Designing a nanobody against a Deinococcus spore coat protein U domain

The starting design is a nanobody of 113 residues, which sits across several strands and neighbouring loops of its target, a spore coat protein U domain-containing protein from Deinococcus.

Target sequence: MFRVPAILFALVLGQSSAQCVITQAQVDMPTYSALRATTGTLAVRIECRTPQDTARLWLEGPGLSATPDSTLSLTVYSAASRNVQGAAPLSLTIDQGLPLLNGLPVTGSQTLRFALIAQAGQWVPVGSYTQPLTLSLRPSLP

Starting nanobody: DVQLQASGGGSVQAGGSLRLSCVASQNLDGDWAMGWYRQVPGSQRERVALIAGDLPFYAGSVEGRFTISRDNAKNSIYLQMNNLKPEDSAVYYCRAKRNRAYWGQGTQVTVSS

Structure prediction before any mutation:
Amino acid sequence: MFRVPAILFALVLGQSSAQCVITQAQVDMPTYSALRATTGTLAVRIECRTPQDTARLWLEGPGLSATPDSTLSLTVYSAASRNVQGAAPLSLTIDQGLPLLNGLPVTGSQTLRFALIAQAGQWVPVGSYTQPLTLSLRPSLP
Amino acid sequence: DVQLQASGGGSVQAGGSLRLSCVASQNLDGDWAMGWYRQVPGSQRERVALIAGDLPFYAGSVEGRFTISRDNAKNSIYLQMNNLKPEDSAVYYCRAKRNRAYWGQGTQVTVSS
């Protein structure tokens, strides 16, 4: 029996391009346990007017940083510990997420799915871990 | 050290199927992200499929045609490849990662028109 932090993401849908829009964005992340890795999903549904329409998908917010292997690192603090000096954060990776920092190209309607992985061995305070992140579509302009 | 042995490659006509297998030298439980990558000469290796925990993830070009699965009792992962196309021709590599990544030897898949 183990005490575990709960991971909650707040996603804000930002601006959509004239040709494509985000119609759904969902994070599904189980309760974290330091005893084994926890895996979840970020799913983004994009609808475009034609199969040839293009846009770029961006993810922005605090705690994001580039890591090797096309991954994107995210550092999250609990709401209870955000202002507590020395409080340990929870780290996650977004597999294949690195292009989101520079605008991931999208052509036509699709659902994009990214693995969210919180590695085992993170001994963080019990509580809710919330990170405000913004997804947006921007035009593919020269 | 984790050693990975990939097998199951071969030649097949377009529309055919192949099943790749990758056997690990030790138990790889849910803490390991296991995946298949492929490489065409002159290109970078691309991820085809990943299984992390019990969740599968696929490259868009193979979604609906390929299925990754894990059998922990046999220390193995599999890639079922259906409706193969000539553009699926490549050397396929399995990969196991917890912190450091370990790679298997490649297995050639050739799909002819």

Numbering runs sequentially along each chain and follows no antibody scheme. The binder's CDR2 loop covers the strands: Ala52 rests on target Thr39, Leu55 on Thr39 and Gly40, and Phe57 on Thr41, Phe114 and Ala115. Binder Leu50 lies against target Asp95, while framework Arg47 forms a salt bridge with that aspartate and leans on target Gln96. In CDR1, Asp31 meets target Arg36 and Ala37, and in CDR3, Lys97 pairs with target Asp69.

All structures and binding changes here are computed, not measured. Each design is made from, and compared with, the best so far, called the parent sequence.

1. Is Leu55Gln a gain or a loss for binding, in your view? A large loss, by prediction. In the parent sequence, this CDR2 leucine lies against target Thr39 and Gly40, and with glutamine the nanobody has no reliable placement. A polar amide is probably a poor replacement for a hydrocarbon covering this stretch of strand.

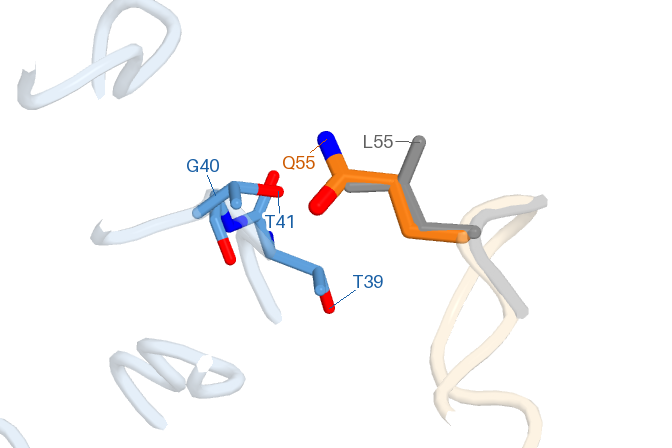
Leu55Gln beside target Thr39, Gly40 and Thr41, with the old side chain gray, the new one orange and the target's residues blue. Here and below, any dashes link polar atoms that lie close in one sampled model; only those that persist from model to model count as bonds in the text.

2. What is your call on Arg95Asp: keep, cut or indifferent? Cut; predicted binding worsens sharply. The binder's Arg95, in CDR3, only grazes target Asp69, yet the variant cannot be positioned with any certainty. Reversing the charge plausibly sets up repulsion from a target face that carries both Asp69 and its own Asp95.

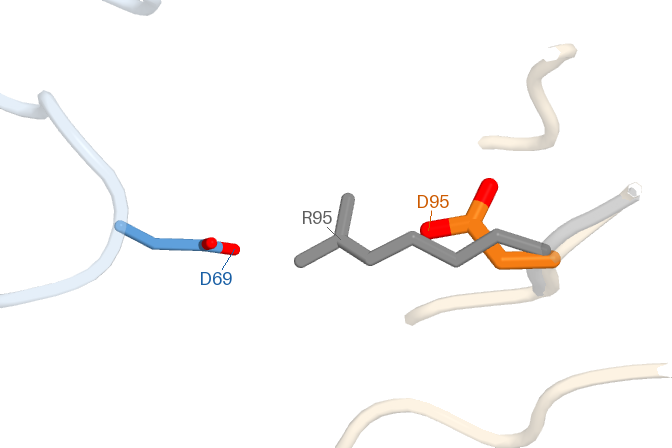
Binder substitution Arg95Asp, shown with target Asp69.

3. Would you tag Arg98Phe as better, worse or a tie? Far worse, as modelled. This CDR3 arginine makes only glancing contact with target Gln119, and phenylalanine leaves the binding arrangement unresolved. So faint a contact does not explain the result, though an aromatic ring may disturb the loop's shape.

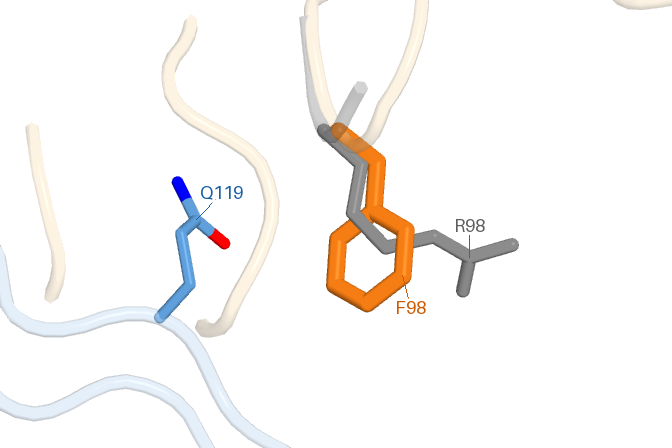
Arg98Phe, shown with target Gln119.

4. If Phe57Asp were made, would the nanobody lose grip? Yes, its grip is expected to loosen greatly. The CDR2 ring spans target Thr41, Phe114 and Ala115, whereas aspartate yields no convincing complex. A short, charged side chain presumably cannot cover that patch, and is costly to bury away from water.

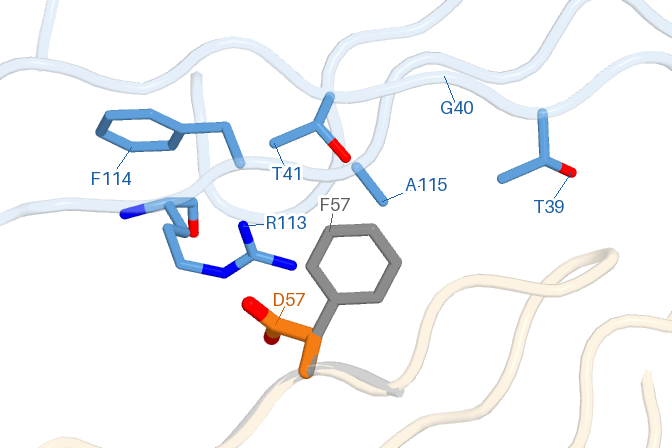
Phe57Asp with the target strands carrying Thr39 to Thr41 and Arg113 to Ala115.

5. Does Leu50Phe strike you as a gain or a loss? Seemingly a heavy loss in computed binding. Leucine at this CDR2 position sits against target Asp95, and with phenylalanine the fit becomes uncertain. Both residues are hydrophobic, which suggests that the larger, rigid ring is the wrong shape for the space.

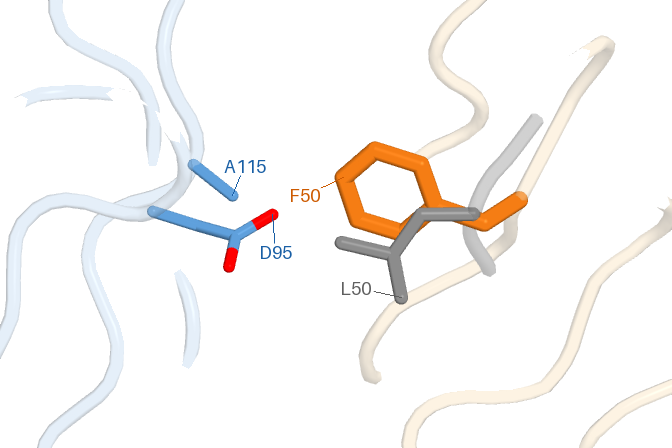
Leu50Phe near target Asp95 and Ala115.

6. Keep, cut or indifferent: where does Asp31Tyr belong? Cut; modelled binding falls steeply. The CDR1 aspartate rests against target Arg36 and hydrogen-bonds to the backbone of Ala37. Tyrosine gives no dependable pose, perhaps because so bulky a residue cannot tuck close to the target's main chain.

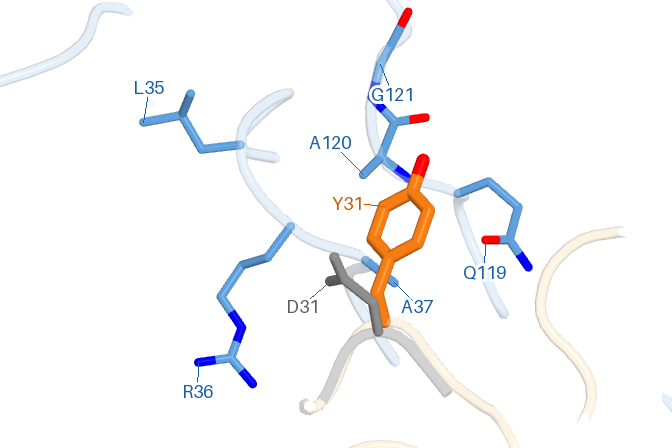
Asp31Tyr among target residues including Arg36, Ala37, Gln119 and Ala120.

7. Is Asp31Gln better, worse or a tie? Much worse, in the prediction. Glutamine can form hydrogen bonds, but no trustworthy arrangement emerges to replace the aspartate's hold on target Arg36 and Ala37. Its extra methylene may carry the polar group past the backbone partner, so polarity alone seems insufficient.

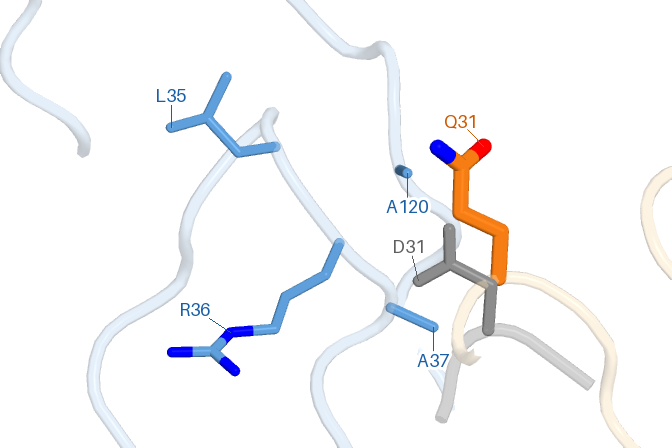
Asp31Gln with target Leu35, Arg36, Ala37 and Ala120.

8. Would Gly53Thr cost the nanobody its grip? No, its predicted grip tightens. Glycine at this CDR2 position hardly reaches target Thr39, while threonine hydrogen-bonds to it. Nearby, binder Phe57 gains contact with Thr39, and binder Leu55 loses target Gly40. The added hydroxyl likely helps by meeting a polar partner on the strand. This design becomes the parent sequence.

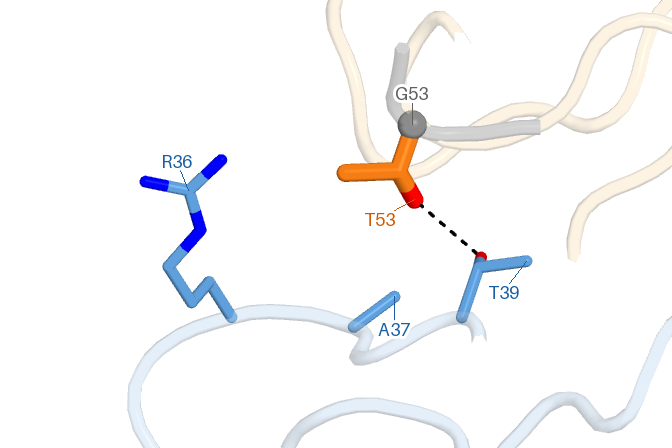
Gly53Thr with target Arg36, Ala37 and Thr39.

9. Would you count Leu50Asn as a gain or a loss? A large predicted loss. Asparagine might seem a natural partner for target Asp95, which the leucine touches, but the variant finds no clear seat. Since phenylalanine also fares badly, the site appears to need both leucine's shape and its nonpolar surface.

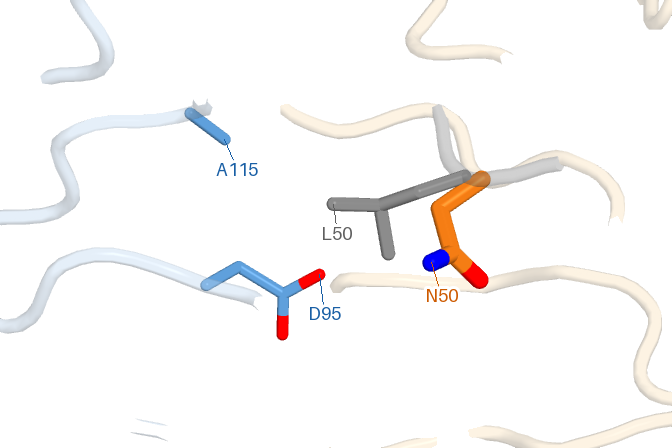
Leu50Asn near target Asp95 and Ala115.

10. How would you call Ala33Ser: keep, cut or indifferent? Keep; computed binding improves. This CDR1 residue just brushes target Ile117 both before and after, so its own contacts do not explain the gain. Elsewhere, binder Arg47 acquires a hydrogen bond to the backbone of target Arg113, which may reflect a small shift in seating. Ser33 joins Thr53 in the parent sequence.

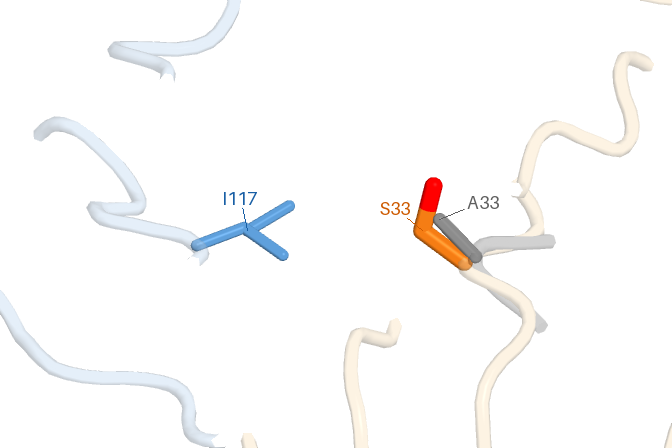
Ala33Ser beside target Ile117.

11. Which tag suits Ser33Tyr: better, worse or tie? Worse by a wide margin, as predicted. Serine scarcely meets target Ile117, and tyrosine leaves the nanobody's position in doubt. With alanine and serine both accommodated, the likely problem is bulk: a light contact need not mean there is room to fill.

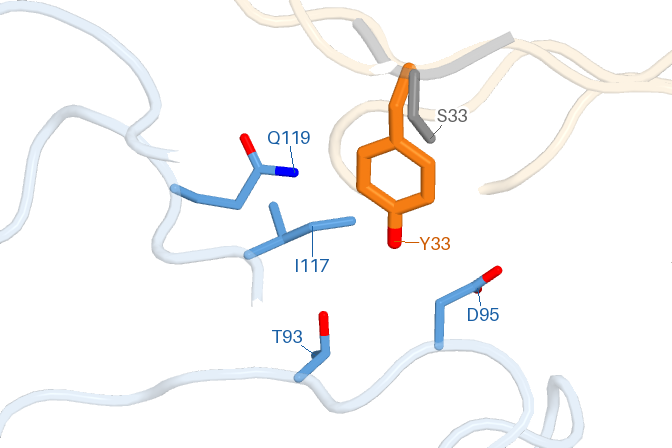
Ser33Tyr with target Thr93, Asp95, Ile117 and Gln119.

12. With Leu55Glu, would the hold on the target weaken? Yes, the modelled hold weakens greatly. The leucine still lies on target Thr39, and glutamate produces no credible pose. Neutral glutamine also does poorly here, so the loss of hydrophobic packing is a likelier common cause than charge.

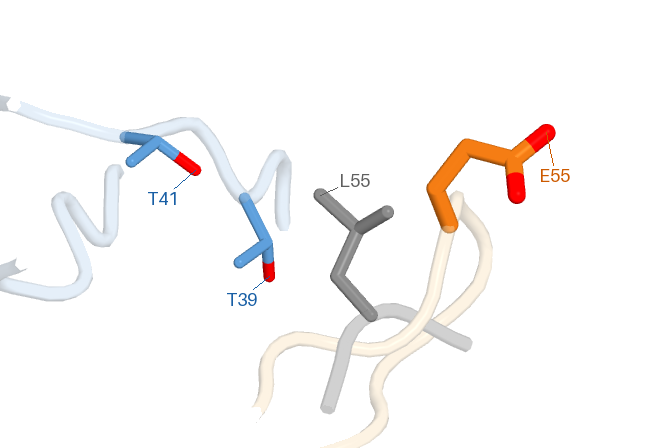
Leu55Glu beside target Thr39 and Thr41.

13. Do you expect a gain or a loss from Phe57Ile? Seemingly a severe loss of predicted binding. The ring now touches target Thr39, Thr41, Arg113, Phe114 and Ala115, and with isoleucine the complex is poorly defined. Hydrophobicity alone appears inadequate, as a branched side chain lacks the broad, flat face to span these strands.

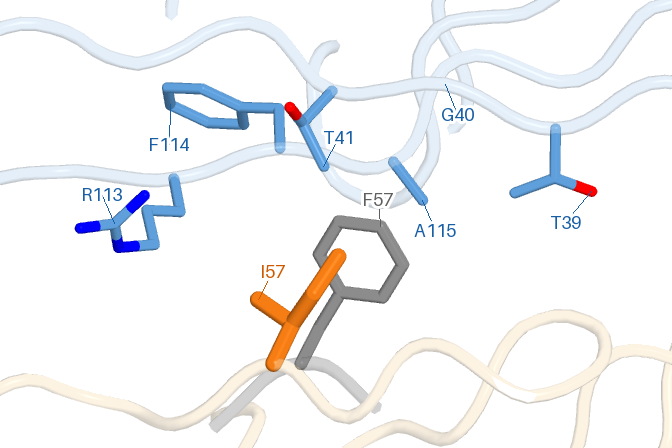
Phe57Ile with target Thr39 to Thr41 and Arg113 to Ala115.

14. Should Thr53Ile be kept, cut or met with indifference? Cut; expected binding is far weaker. Isoleucine retains threonine's branching but has no hydroxyl to bond with target Thr39, and the variant cannot be placed reliably. This supports the idea that threonine's value lies in its compact polar group.

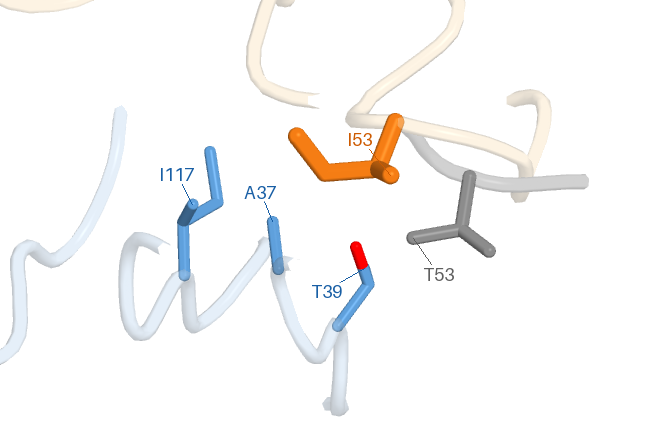
Thr53Ile with target Ala37, Thr39 and Ile117.

15. Better, worse or tie for Ala101His? Far worse, by computation. Either residue at this CDR3 position rests on target Asp69. With histidine, however, binder Arg47 loses its hydrogen bond to the backbone of target Arg113, and the backbone of binder Arg98 loses its bond to target Gln119. The larger side chain may nudge the nanobody out of alignment while preserving its own contact.

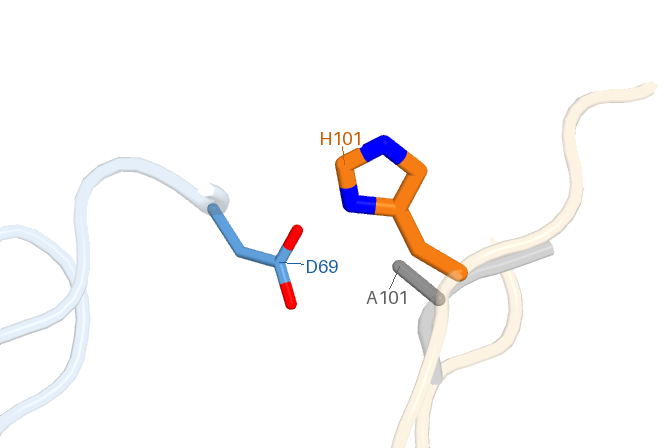
Ala101His beside target Asp69.

16. If Asp31Asn were made, would the grip slacken? No, it is predicted to tighten. Like aspartate in the parent sequence, asparagine lies against target Ala37 and hydrogen-bonds to its backbone, and the residue now adds a bond from its own backbone to target Gln119. Set beside glutamine and tyrosine, this suggests that length matters here and negative charge is dispensable. Asn31 is carried forward with Ser33 and Thr53.

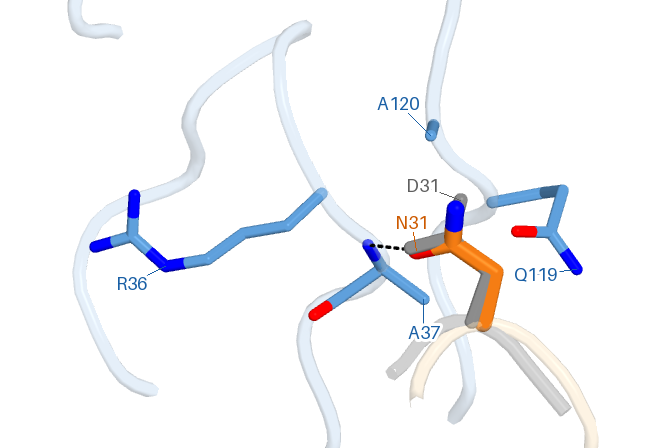
Asp31Asn with target Arg36, Ala37, Gln119 and Ala120.

17. In your view, is Thr53Asn a gain or a loss? A loss, according to the prediction. Asparagine keeps a hydrogen bond to target Thr39, presses against that residue and adds bonds to the backbone of Ala37 and Thr39. Meanwhile, binder Asn31 loses its backbone bond to target Gln119. The richer local bonding may come at the expense of the neighbouring loop's fit, and Thr53 stays.

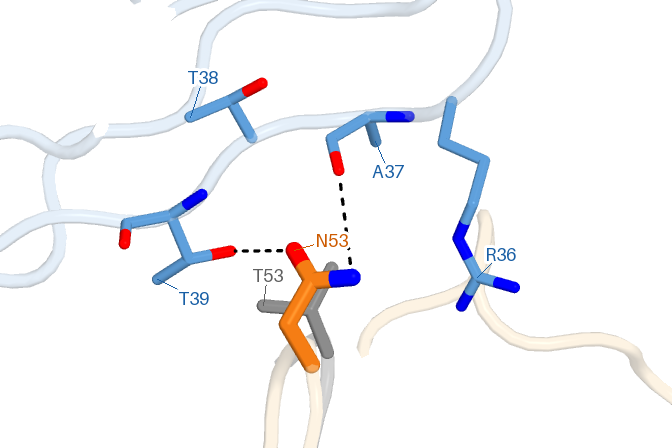
Thr53Asn with target Arg36, Ala37, Thr38 and Thr39.

The best design overall is Asp31Asn/Ala33Ser/Gly53Thr, from design 16. It is predicted to bind far better than the start, although its interface is modelled with only moderate confidence.

Final nanobody: DVQLQASGGGSVQAGGSLRLSCVASQNLDGNWSMGWYRQVPGSQRERVALIATDLPFYAGSVEGRFTISRDNAKNSIYLQMNNLKPEDSAVYYCRAKRNRAYWGQGTQVTVSS

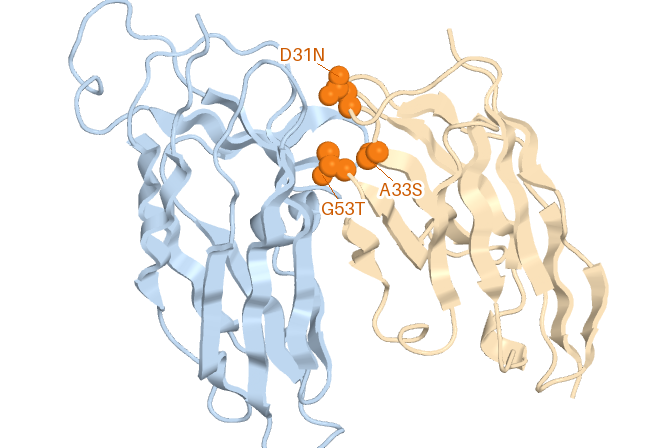
The whole final complex, with the target pale blue, the binder pale orange and the Asp31Asn/Ala33Ser/Gly53Thr side chains as orange spheres.

What does this target want from a binder? Over its strands, the predictions favor hydrophobic cover from CDR2: an aromatic Phe57 across target Thr39, Thr41 and Arg113 to Ala115, with Leu55 on Thr39 and Leu50 against the nearby loop residue Asp95. Alongside, they favor short polar side chains: Thr53 bonding to target Thr39, Asn31 linking target Ala37 and Gln119, and a small Ser33 near target Ile117.

Complementary charges complete the modelled interface. Binder Arg47 and Arg95 form salt bridges with target Asp95, and binder Glu63 pairs with target Arg113, though of these only binder position 95 is probed by a substitution. In CDR3, the predictions also favor retaining Arg98 by target Gln119 and a small Ala101 against target Asp69.

They argue against bulky rings at binder positions 31, 33, 50, 98 and 101, a longer side chain at 31, polar replacements for the two leucines, loss of the ring at 57 or the hydroxyl at 53, and negative charge at 95. On this surface, an added hydrogen bond seems most useful when the surrounding bonds survive.